Student: The target is a peptidase S1 domain-containing protein from Nostocales, with this sequence: MTTLLESSVVRIYSNSGKVVGAGFLVSQQYILTCAHVVADALGIARNTAEMPDAKLRLDFPLLAAKEFFTAQVVFWRPVNPDELAEDIAGLKLESSPPDAAQPAKLVLK

The starting minibinder is: GNSAAEELLAFLQKVAGPEVSFNNFEFEQVGESDDDDYKTKARVRGLPFRDPKSGRHYPMVETVITEYDKKTGETETIRDRFYQRYEPQ

The two are predicted to dock like this:
Amino acid sequence: MTTLLESSVVRIYSNSGKVVGAGFLVSQQYILTCAHVVADALGIARNTAEMPDAKLRLDFPLLAAKEFFTAQVVFWRPVNPDELAEDIAGLKLESSPPDAAQPAKLVLK
Amino acid sequence: GNSAAEELLAFLQKVAGPEVSFNNFEFEQVGESDDDDYKTKARVRGLPFRDPKSGRHYPMVETVITEYDKKTGETETIRDRFYQRYEPQ
């Protein structure tokens, strides 16, 4: 019997096809990850100030491993060595995630 | 301007719902899959983090993915955290 586990987890790939990091869904179309993961995926400096407009490649390893999706950067706080709370990127999927994808629940009651 | 945490909260409230709050930013998802080629385990968890330098509280999210390749016997682990760049303790 397979236990179905809903998952928010994604893997983010470089253009050469190497996994460079992870992220997670926060809603049906939106993903959070580290800005440095995006920078590594795109081959740009980790402290790049301007939000990248290139697309990211990713998959859902628990739901649809090696089935690739693309996303655009929509939130960008690059690495800043003086600020702990930087290094955040938000991504928007260009298509629907797998049906079993379940965003992380960011509110506990 | 606004701090990174304020901008992130505003973004999350826009895309994930207005009730998102860092005071309640606590969650965990754990899962695994097992097909002919790979066995994969993943965990994502969020919990409050207190920066010891500033005393401020931030969400901290850790994602761990472990993939076992059944053909090669090799395991690859990806571990990412954000809002936790240093733990100087």

Tutor: All structures and outcomes here are computed rather than measured, with each effect reflecting how a prediction rates the interface.

Student: What does N24->F do in the binder?

Tutor: Predicted affinity stays about level. In this loop, N24 grazes target L106 and L108, while phenylalanine rests against target L106. Binder F25 loses that same leucine, so the change may just trade contacts. The starting design remains the template, the best design so far.

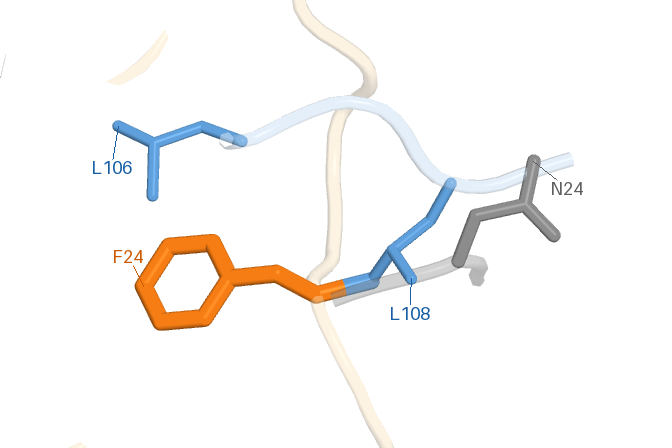
N24->F near target L106 and L108, with the old side chain gray, the new one orange and target residues blue. Throughout, dashed lines are the polar contacts of just the one model drawn; a bond that most other predictions lack is treated as absent in the text.

Student: What about A4->S/L8->F in the helix?

Tutor: Predicted affinity rises, and this becomes the template. A4 lies against target A85 and E86, whereas serine hydrogen-bonds to target R77 and E86. F8 keeps the leucine's partners, target L32, F75 and I88, and may fill that hydrophobic patch more fully. Either substitution could be responsible.

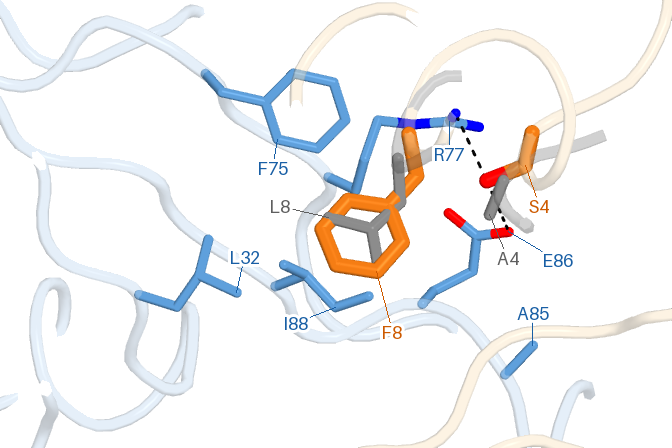
A4->S/L8->F with target L32, F75, R77, A85, E86 and I88.

Student: How does S21->A/R85->K fare?

Tutor: It ranks lower, so the template stays. Loop residue 21 goes from glancing contacts to a backbone hydrogen bond with target L106. But in strand 4, lysine loses arginine's salt bridge to target E83, and binder Y83 loses its backbone bond to target E86. Those losses may outweigh the gain.

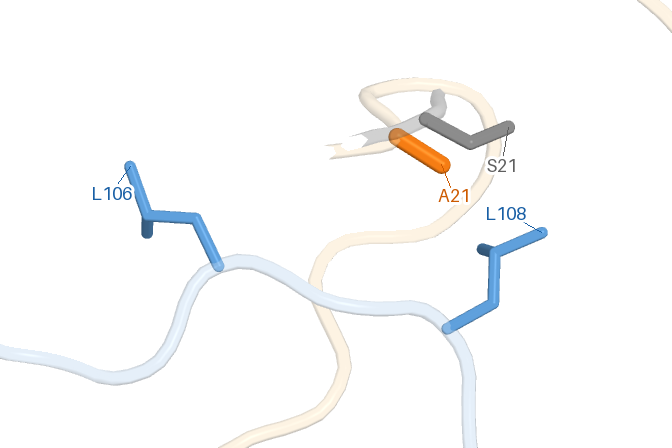
S21->A beside target L106 and L108.

Student: And F27->I/D34->S/T40->I/Y83->R?

Tutor: Predicted affinity falls sharply. Isoleucine gives up F27's contacts with target A104 and L106, and arginine lacks Y83's backbone bond to target E86. Residue 34 leaves target M1, and residue 40 shifts from target L62 to P61. Removing two aromatic rings is a plausible cause, though neither is isolated.

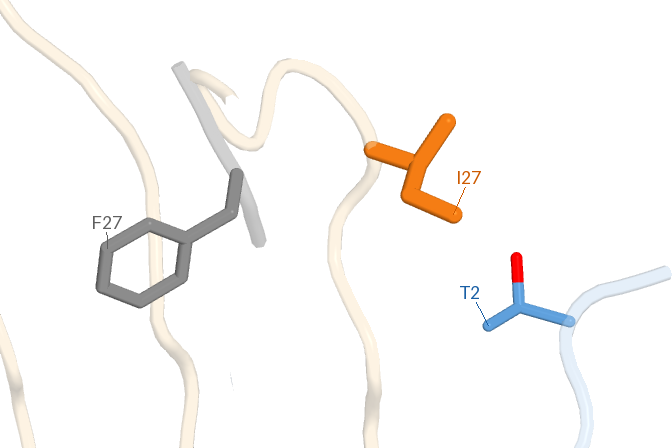
F27->I, with target T2 drawn.

Student: What happens with S4->A/L12->F/E26->A/D80->P?

Tutor: The design ranks far lower. Alanine cannot make S4's hydrogen bonds to target R77 and E86. Proline loses D80's bond to the backbone of target A22 and generally suits strands poorly. F12 adds target V26 and A26 brushes target L108, evidently without compensating.

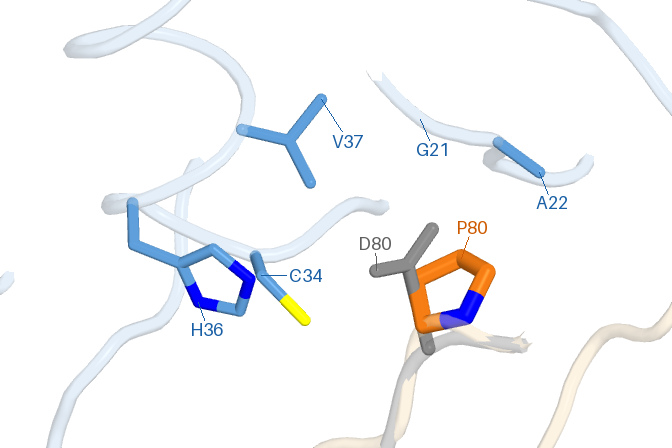
D80->P among target G21, A22, C34, H36 and V37.

Student: Where does F8->M/S33->L land?

Tutor: Below the template. Methionine still meets target L32, F75 and I88, and leucine, like serine, meets target L62. A flexible chain may fill the patch less well than a ring, but these unchanged partners don't settle the cause.

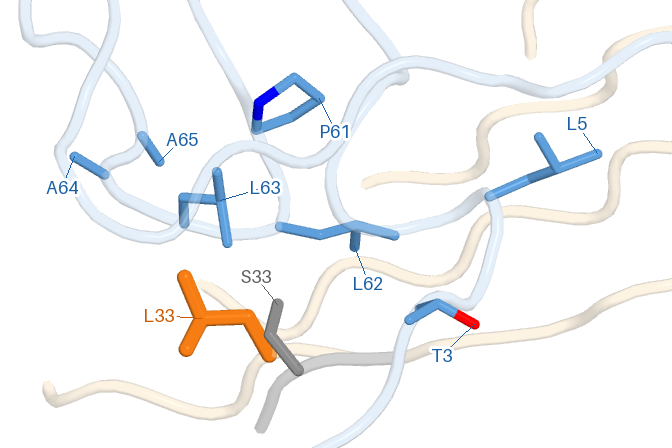
S33->L near target L62 and its neighbors.

Student: What does F22->L do alone?

Tutor: It is expected to enhance affinity and is carried into the template. Neither side chain at this loop position touches the target consistently. Elsewhere, binder F11 gains target L32 and binder R85 loses its salt bridge to target E83. The contacts offer no clear explanation, so the effect may be indirect.

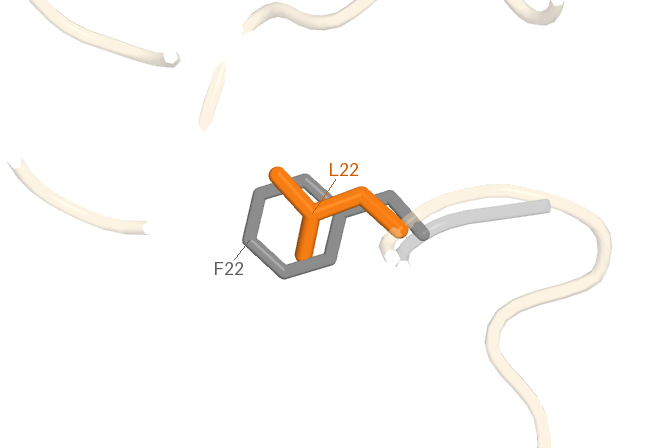
F22->L, with no target residue close enough to draw.

Student: How about F8->Y/Q29->K/G31->N/E32->A?

Tutor: That is much less likely to bind, by the model. In strand 1, Q29 hydrogen-bonds to target S8 and to the backbones of target S8 and Q102. Lysine, which cannot both donate and accept as an amide does, loses this network, perhaps the main cost. N31 gains a bond to the backbone of target E6, residue 32 stays marginal, and Y8 keeps its partners while bringing a hydroxyl into hydrophobic surroundings.

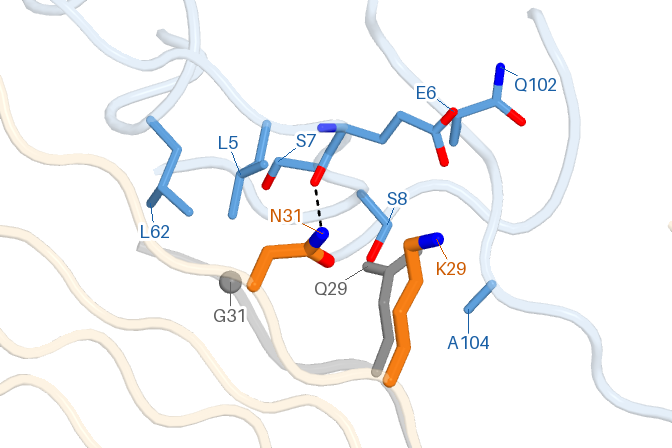
Q29->K/G31->N with target E6, S7, S8 and Q102.

Student: And N2->L/Q13->R?

Tutor: Predicted affinity falls. Neither helix position has a lasting target contact before or after, so direct contacts don't account for it.

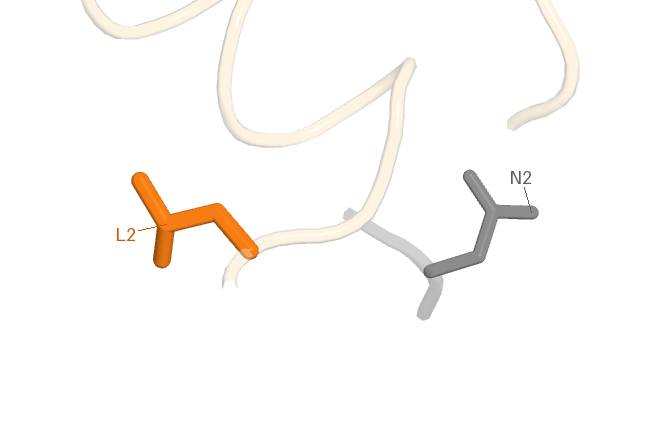
N2->L, with no target residue within drawing range.

Student: What comes of E7->M/F8->Y/I65->M/R85->I?

Tutor: A large drop in predicted affinity. Uncharged M7 forfeits the salt bridge to target R77. In strand 3, M65 exchanges target V9 and A22 for target R11, while I85 settles against target A85. Y8 again keeps its partners and again appears in a steep fall, which makes it suspect without proving blame.

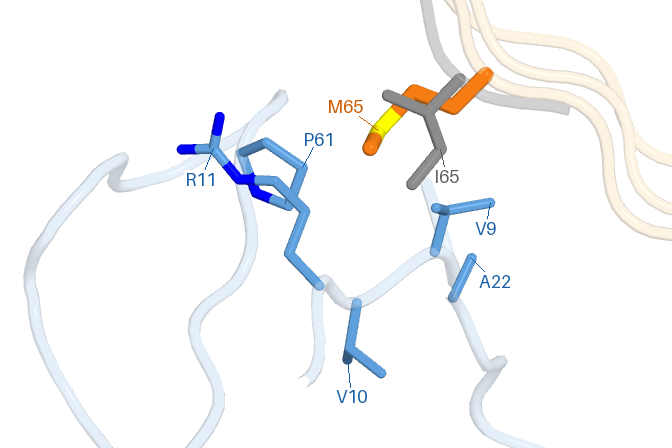
I65->M among target V9, V10, R11, A22 and P61.

Student: What if the step is Q13->R/S21->D?

Tutor: It ranks lower. Residue 13 remains out of contact, and aspartate loses serine's light touch on target L108. Binder Y58 also loses a hydrogen bond to target E83. Both steps containing R13 fall, suggesting it is unfavorable, though it is alone in neither.

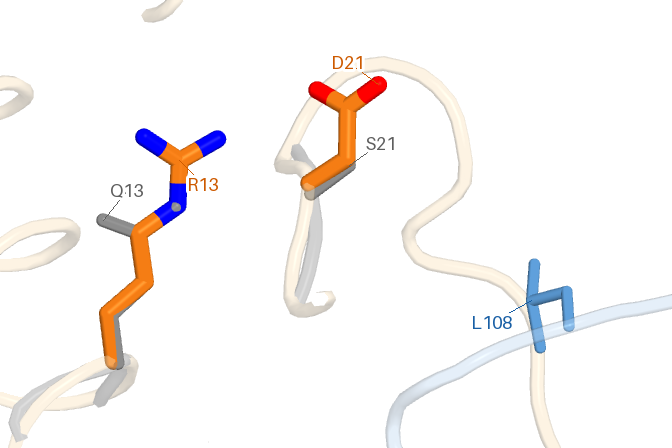
Q13->R/S21->D, with target L108 drawn.

Student: And S21->D/L47->R/P59->V/T66->I?

Tutor: This ranks higher and becomes the template. None of these positions holds a stable target contact, old or new. Binder F25 gains target L106 and binder F27 gains target K105, while some other contacts disappear. Valine and isoleucine favor strands, so they might steady strand 3, but no single substitution can take the credit.

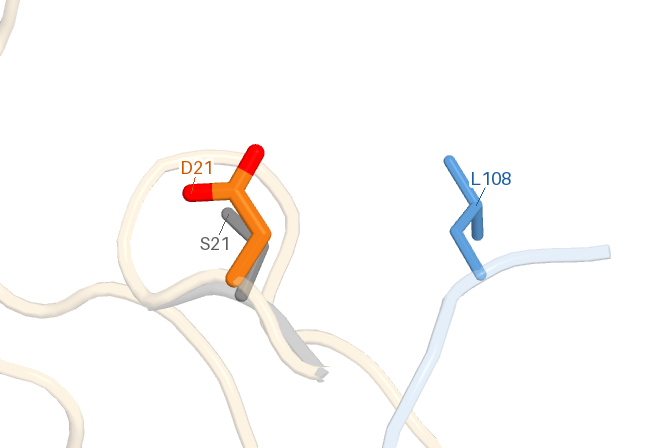
S21->D near target L108.

Student: How does F27->Y/F49->H/D80->F/Y83->L compare?

Tutor: It is expected to reduce affinity greatly. Y27 and L83 preserve the existing contacts, and H49 loses only a faint one with target L84. F80 spreads over target A22, G23, F24, T33 and C34 but sacrifices the hydrogen bond to the target backbone. Broader hydrophobic contact may be a poor replacement for that bond.

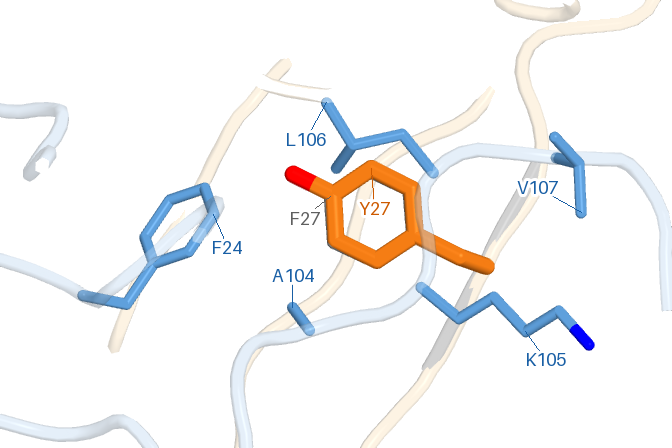
F27->Y with target F24, A104, K105, L106 and V107.

Student: What about V20->A/E26->T in the loop?

Tutor: The model makes binding less likely. Alanine scarcely reaches target L106, where valine sits snugly, and threonine loses E26's contact with target L108. The shorter side chains probably cover these leucines less well.

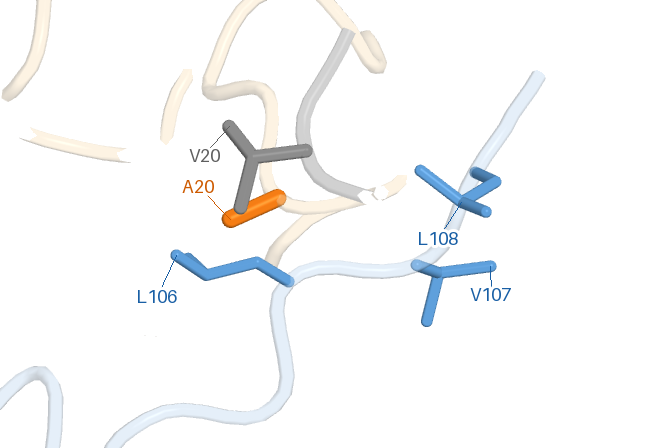
V20->A beside target L106, V107 and L108.

Student: And D34->E/Q84->Y?

Tutor: Predicted affinity goes down. Residue 34 skims target M1 instead of T2, and residue 84 still skims target A85 but no longer I88. Such faint contacts explain little, although binder A16, E19 and F27 each lose a partner too.

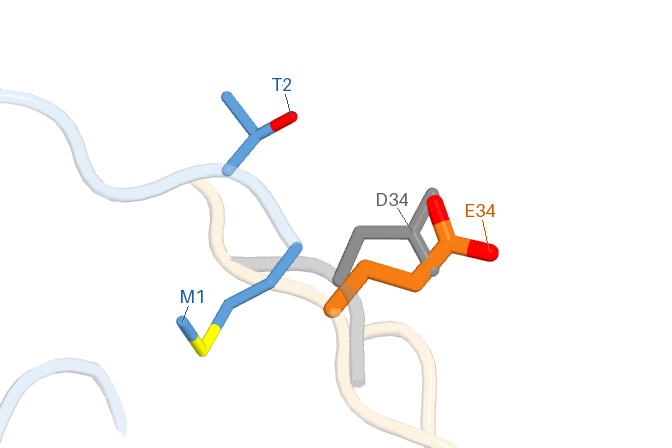
D34->E near target M1 and T2.

Student: What does G31->L/E32->L/T40->P/D80->A give?

Tutor: A far lower rank. Both new leucines lose light contact with target L62. P40 keeps that partner but may distort strand 2. A80 touches target A22 without hydrogen-bonding to it. Proline, phenylalanine and alanine at binder position 80 all lose that bond and all accompany large falls, though always alongside other substitutions.

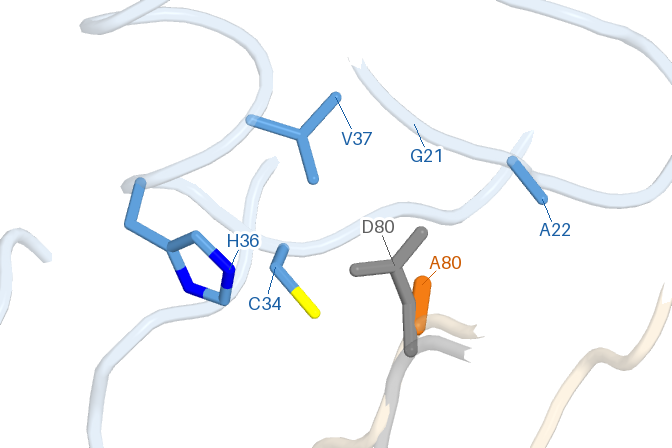
D80->A among target G21, A22, C34, H36 and V37.

Student: How does F82->Y do by itself?

Tutor: It is expected to reduce affinity. Both rings reach from strand 4 to target L32, T33, C34 and I88. The only chemical difference is a hydroxyl, which is probably costly to bury in this largely nonpolar site.

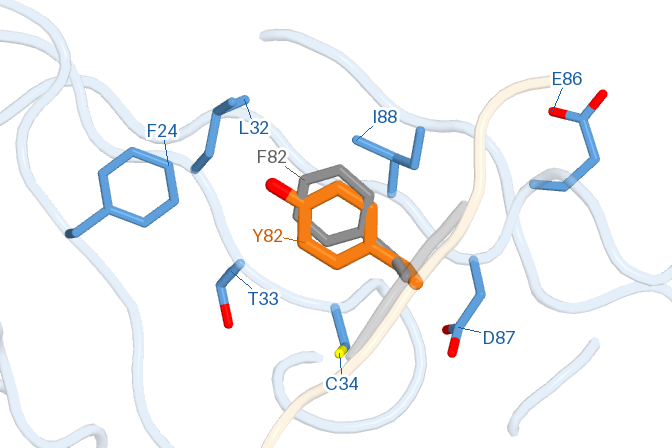
F82->Y with target L32, T33, C34 and I88.

Student: And D35->L/F82->I?

Tutor: Predicted affinity is essentially unchanged, and the template stays. Isoleucine keeps target L32, T33 and I88 but loses target C34, while L35 newly grazes target P61, L62 and A65. Position 82 may need nonpolar character more than a ring, unless L35 masks a loss.

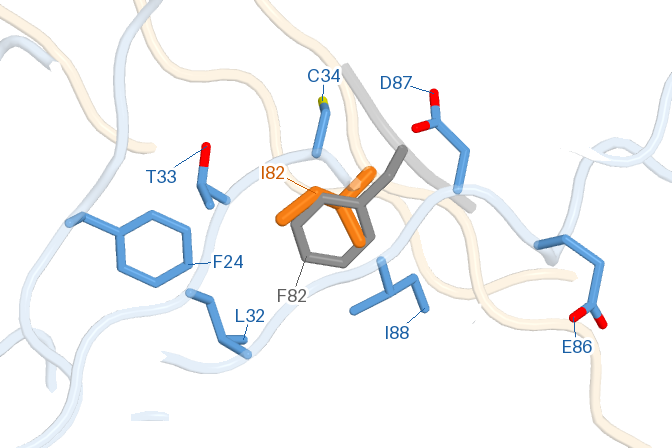
F82->I with target L32, T33, C34 and I88.

Student: Which design is best overall?

Tutor: The template carrying A4->S/L8->F, F22->L and S21->D/L47->R/P59->V/T66->I. It ranks far above the start, and its interface is predicted with confidence: GNSSAEEFLAFLQKVAGPEVDLNNFEFEQVGESDDDDYKTKARVRGRPFRDPKSGRHYVMVETVIIEYDKKTGETETIRDRFYQRYEPQ

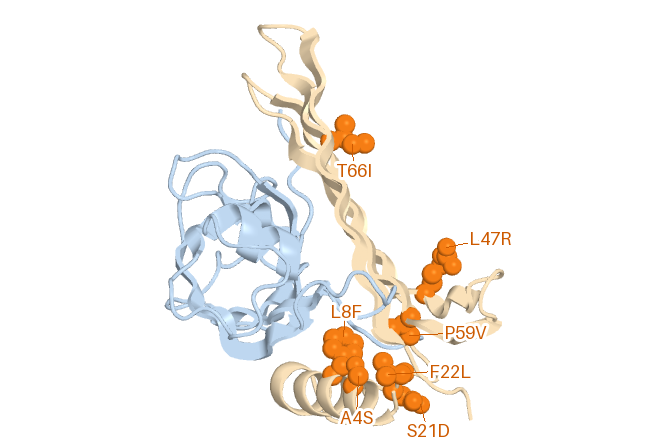
The final complex, with the target pale blue, the binder pale orange and side chains that differ from the start as orange spheres.

Student: What does this target want from a binder?

Tutor: The predictions favor nonpolar side chains on its hydrophobic patches: binder F8 and F82 around target L32 and I88, and binder L12, V20 and F27 on target L106. They also favor specific polar partners: binder S4 with target E86, binder E7 with target R77, binder Q29 with target S8 and Q102, and binder D80 with the backbone of target A22.

They disfavor tyrosine at binder position 82. With less certainty, because the substitutions come in groups, they also argue against tyrosine at 8, arginine at 13, smaller side chains at 20 and 27, and giving up those polar partners for extra hydrophobic bulk.